Side-chain changes in a minibinder against a sigma factor 70 region 4 domain protein

Target sequence: MKLDDEVLKIIETAVNKAAQDSAKAAHENPSAERNYFRETEILLYNYPALKLKVEQDVEFLFDPESHIVPPNRSKDIVIFSTKGTGSQGLDLDKYTQGVKSSMMRTRQEVIRIERAVETIKDDEYYDVIPMKYWDGLTIEEIAERLGREEKTIRRNKSRLINKLKIMLFGADALG

Starting binder sequence: DEEKIRFLRDLISRMKRGERPDRDDIQQIADVIMFLANSNSPLIPKIAALLEEIIALFREQNQ

The target is an RNA polymerase sigma factor 70 region 4 type 2 domain-containing protein from Eubacteriales, possibly one domain of it. The site is mostly helical. One stretch of the target presents Val54, Val58 and Phe62 among the acidic Glu55, Glu59 and Asp63, and another presents Lys100, Met103, Met104 and Arg107. The 63-residue binder meets them with its second and third helices.

All structures here are computed, and each outcome is a predicted shift in binding rather than a measurement. Every mutant is compared with its parent, the best design up to that point.

1. Ile33→Glu changes a residue in binder helix 2 that rests against the target's Lys100 and Met103. The mutant is a poorer predicted binder and cannot be placed reliably on the target. Although glutamate could in principle pair with lysine, the position probably needs nonpolar surface against the methionine and the lysine's carbon chain.

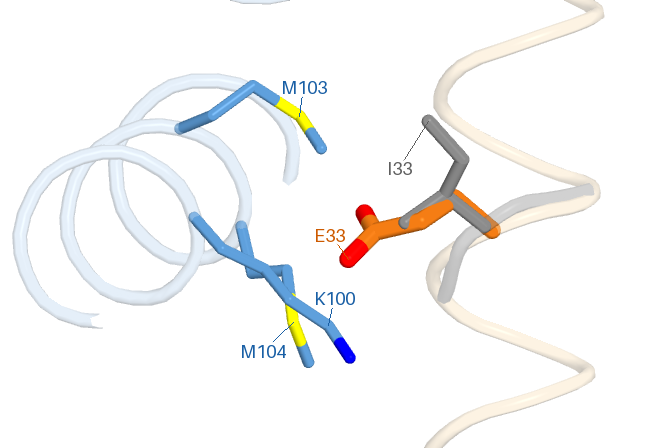
Ile33→Glu is overlaid on the parent's pose, with the old side chain gray, the new one orange, and target Lys100, Met103 and Met104 blue. Only one of the repeated predictions is pictured each time, with dashes for its possible hydrogen bonds; the text follows the consensus of the predictions, so the two can differ.

2. Phe58→Ile replaces a ring in helix 3 that lies against target Glu59 and Phe62. The predicted effect is negative, so phenylalanine stays. No dependable complex emerges, but a shorter, branched side chain may be unable to span both target residues.

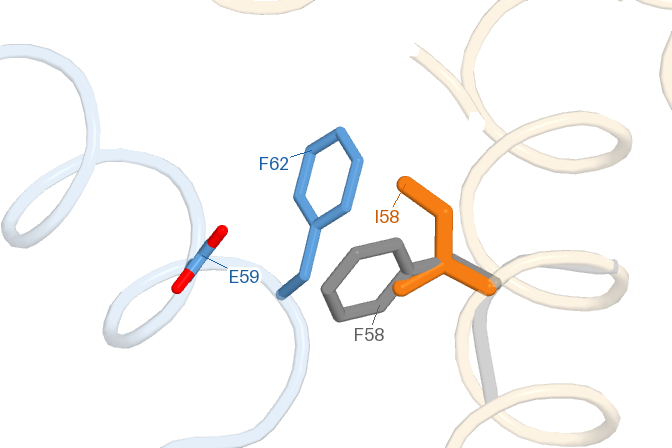
Phe58→Ile is laid onto the parent's pose beside target Glu59 and Phe62.

3. Arg59→Trp alters a helix 3 residue that hydrogen-bonds to the backbone of target Phe62. Predicted binding is about the same, and the parent is kept. Tryptophan gives up that bond and leans on target Pro64, while binder Gln27 gains a hydrogen bond to target Glu55. The gains and the loss may cancel.

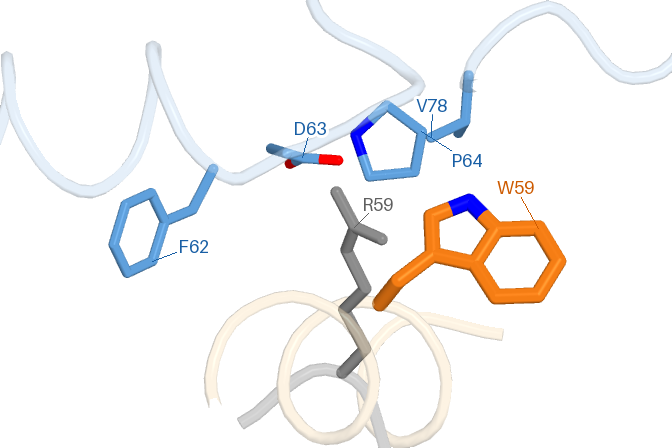
Arg59→Trp is shown with target Phe62, Asp63 and Pro64.

4. Ile33→Val removes one carbon from the side chain touching target Lys100 and Met103. This gives a poorer predicted binder, with no trustworthy bound arrangement. Taken with the glutamate mutant, it suggests that the position needs isoleucine's reach as well as its nonpolar character.

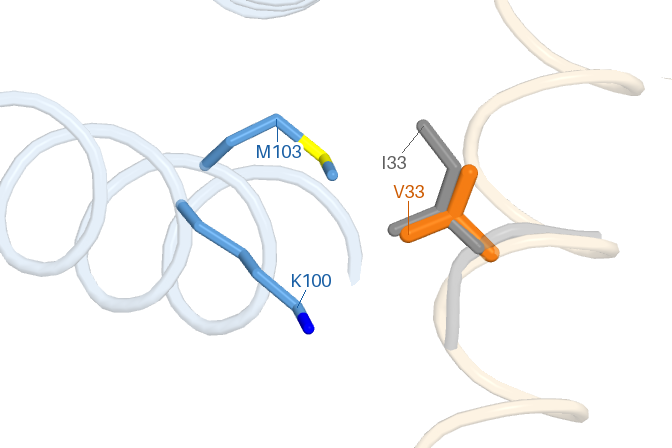
Ile33→Val is superimposed on the parent's pose next to target Lys100 and Met103.

5. Gln27→Phe changes a helix 2 residue that touches target Lys51, Val54 and Arg107, with hydrogen bonds to the Lys51 backbone and to Arg107. The predicted effect is negative, and glutamine remains. The mutant's placement is uncertain, but a likely cause is that a phenyl ring cannot replace either bond of the amide.

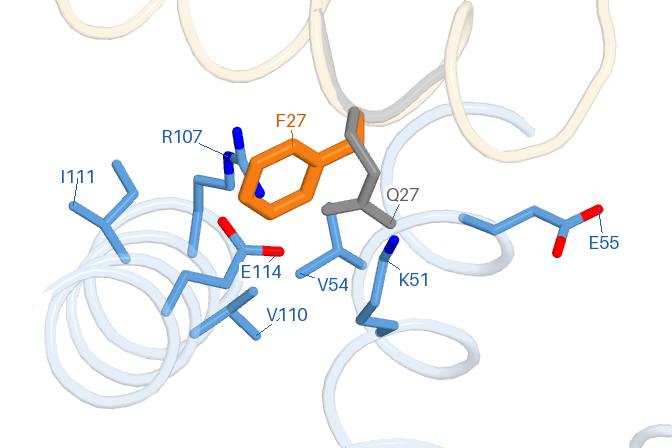
Gln27→Phe is overlaid on the parent's pose among target residues including Lys51, Val54, Glu55 and Arg107.

6. Ile54→Ala shortens a helix 3 side chain in contact with target Phe62. The mutant is a better predicted binder and becomes the parent. Alanine makes no consistent contact with the target in this model, so the contacts do not explain the gain. It may stabilize the helix or leave its neighbors more room around Phe62.

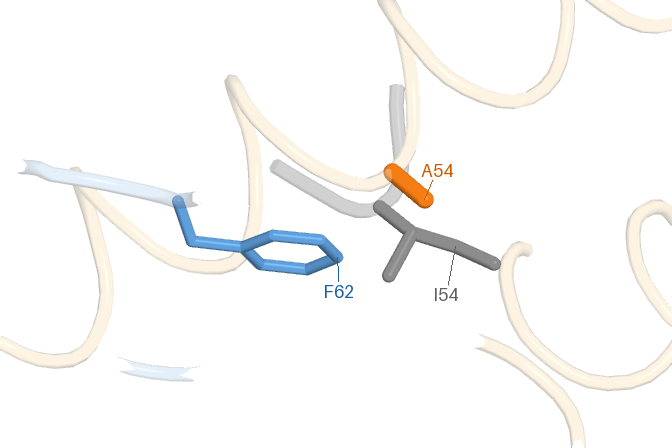
Ile54→Ala is shown near target Phe62.

7. Ile55→Lys puts a charged side chain at the next position, which also touches target Phe62. The predicted effect is large and positive, and the change is carried forward with Ala54. Lysine still lies against the ring. Its carbon chain probably preserves the packing while its charged tip suits solvent and the acidic surroundings, although no salt bridge is seen.

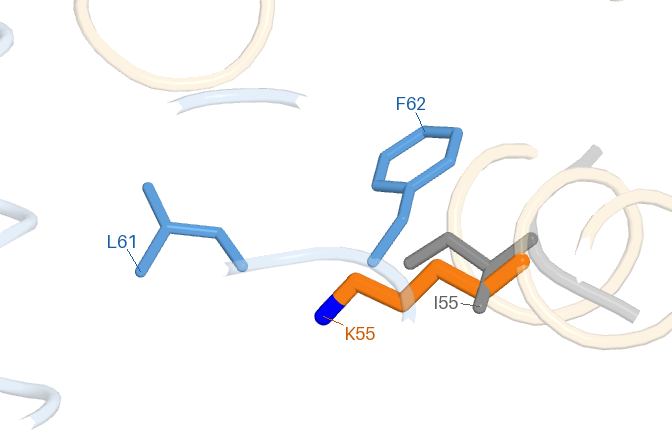
Ile55→Lys appears with target Leu61 and Phe62.

8. Arg59→Lys exchanges one positive residue for another. In the current parent, the arginine bonds to the backbone of target Phe62 and also touches Asp63. The predicted effect is neutral, so arginine stays. Lysine keeps only the Asp63 contact, and binder Phe58 loses its own contact with Asp63. As with tryptophan, the backbone bond appears dispensable.

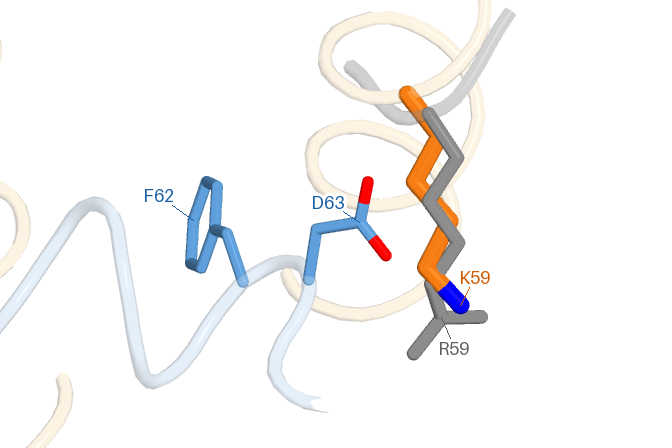
Arg59→Lys is shown beside target Phe62 and Asp63.

9. Ile26→Leu moves the branch point of a helix 2 side chain lying across target Glu55, Val58 and Glu59. The result is a better predicted binder, and Leu26 joins Ala54 and Lys55 in the parent. Leucine touches the same residues, so the gain may come from a closer fit or from the helix itself, since helices generally prefer side chains unbranched at the beta carbon.

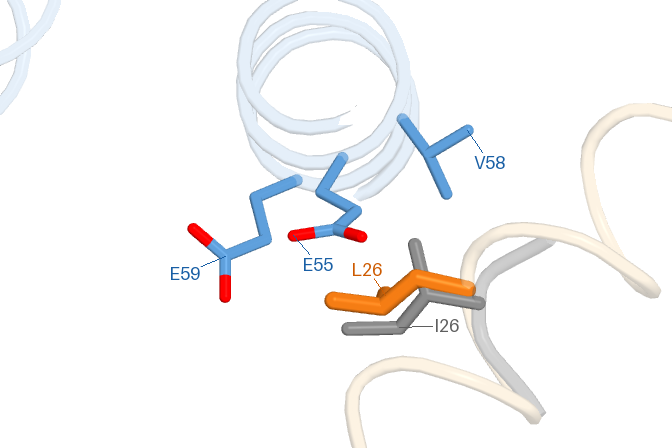
Ile26→Leu is drawn with target Glu55, Val58 and Glu59.

10. Gln27→Trp replaces an amide that now hydrogen-bonds to target Glu55 as well as Arg107 and the Lys51 backbone. This mutant is a far poorer predicted binder. Tryptophan touches target Lys51, Val54, Arg107 and Val110 but makes none of those bonds, and binder Ala30 loses contact with Arg107. Both aromatic mutants suggest that bulk cannot substitute for this polar network.

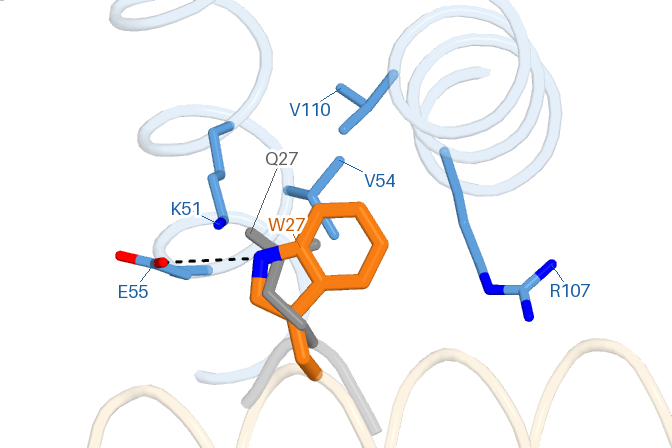
Gln27→Trp is shown among target Lys51, Val54, Glu55, Arg107 and Val110.

11. Leu26→Lys brings a positive charge to the position touching target Glu55, Val58 and Glu59. Predicted binding is essentially unchanged, and leucine is retained. Lysine keeps those contacts and adds a salt bridge to Glu59, whose benefit may be offset by the cost of drawing charges out of water. Like leucine, it has no beta branch.

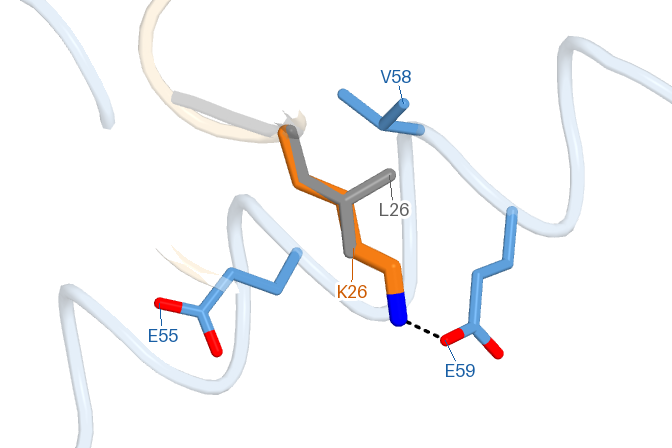
Leu26→Lys appears beside target Glu55, Val58 and Glu59.

12. Ile29→Phe enlarges a helix 2 side chain that sits against target Val58 and Phe62. The predicted effect is strongly negative, and the parent stands. No reliable bound structure is obtained; the rigid ring is plausibly too large for the space beside these residues.

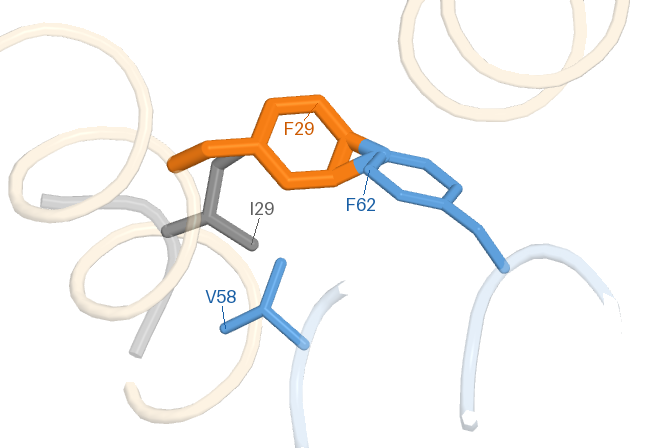
Ile29→Phe is shown with target Val58 and Phe62.

13. Ile29→Leu keeps the size but alters the shape of that same contact with target Val58 and Phe62. The mutant is level with the parent in predicted binding and is not carried forward. Leucine reaches both residues, while binder Gln27 gains packing against target Glu55. Binder Ala54, which does touch Phe62 in the current parent, loses that contact. Size seems to matter more than branching here.

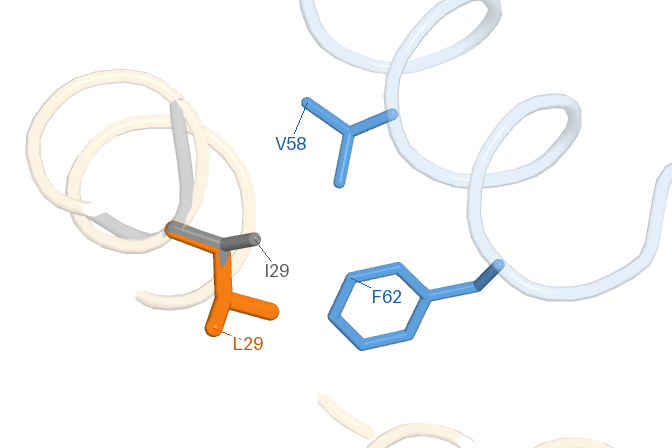
Ile29→Leu is drawn next to target Val58 and Phe62.

14. Arg23→Ser shortens a helix 2 residue that lies along target Glu55 and forms a salt bridge with it. There is no clear predicted effect, and arginine stays. Serine hydrogen-bonds to the same glutamate, which suggests that a neutral polar partner is enough.

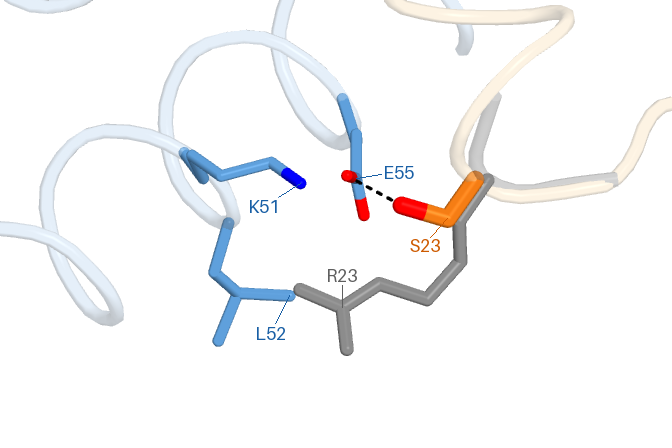
Arg23→Ser is shown with target Lys51, Leu52 and Glu55.

15. Asp31→Asn removes the charge from a helix 2 residue salt-bridged to target Arg107. Predicted binding holds about steady, and the parent is unchanged. Asparagine forms a hydrogen bond to Arg107, apparently an adequate replacement for the charge pair.

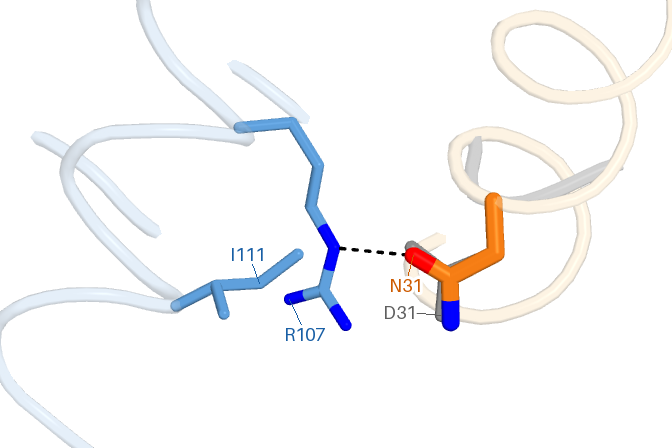
Asp31→Asn appears with target Arg107 and Ile111.

16. Lys55→Phe places an aromatic ring where lysine rests on target Phe62. The mutant is a much poorer predicted binder, so lysine is kept. The new ring touches Phe62, but binder Leu51 and Ala54 no longer do, and binder Asn62 loses a hydrogen bond to target Asp63. The ring may push helix 3 out of position. Since isoleucine also fares much worse than lysine, flexibility and a charged tip seem to suit this position better than nonpolar bulk.

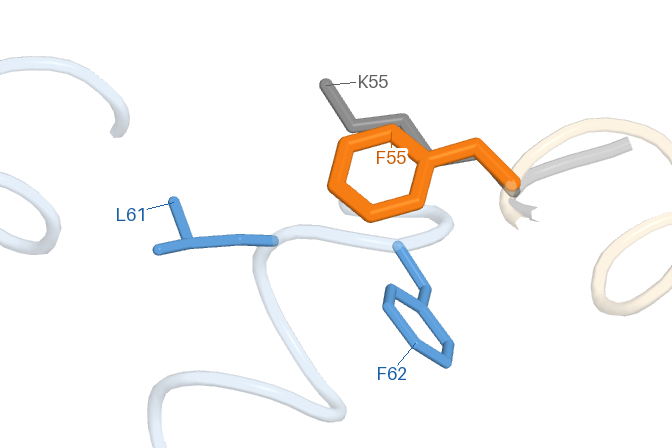
Lys55→Phe is shown beside target Leu61 and Phe62.

The best design of the series is Ile26→Leu/Ile54→Ala/Ile55→Lys, a far better predicted binder than the starting design, with a confidently modelled interface.

Its sequence: DEEKIRFLRDLISRMKRGERPDRDDLQQIADVIMFLANSNSPLIPKIAALLEEAKALFREQNQ

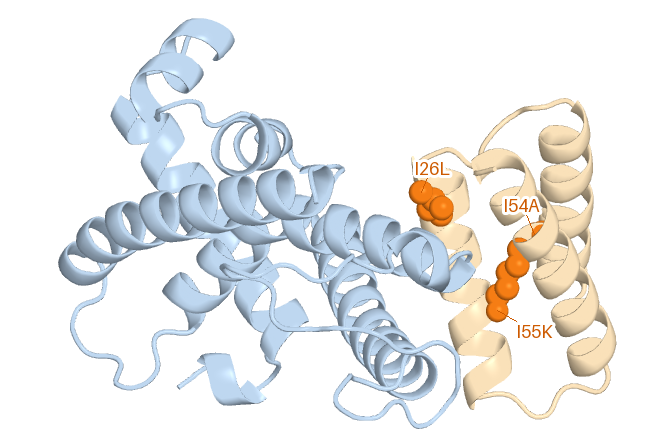
The whole final complex is shown with the target pale blue, the binder pale orange, and the changed side chains Leu26, Ala54 and Lys55 as orange spheres.

The predictions favor a binder whose helix 2 bridges the two stretches of the site with closely fitted side chains. Binder position 27 does best with glutamine, whose amide links target Lys51, Glu55 and Arg107. Position 33 favors isoleucine against target Lys100 and Met103, position 29 accepts isoleucine or leucine against Val58 and Phe62, and position 26 prefers a side chain without a beta branch, such as leucine or lysine. Binder Ala30, Met34 and Ala37 also cover the target's Met103 to Gln108 stretch, but their preferences are untested.

On helix 3, the predictions favor surrounding target Phe62 with an aromatic ring at binder position 58, a small residue at 54 and lysine at 55. Positions 23, 31 and 59 tolerate the replacements tried, even at the cost of a salt bridge or hydrogen bond. The changes to avoid are aromatic rings at 27, 29 and 55, an acidic or shorter side chain at 33, and isoleucine at 26, 54, 55 or 58.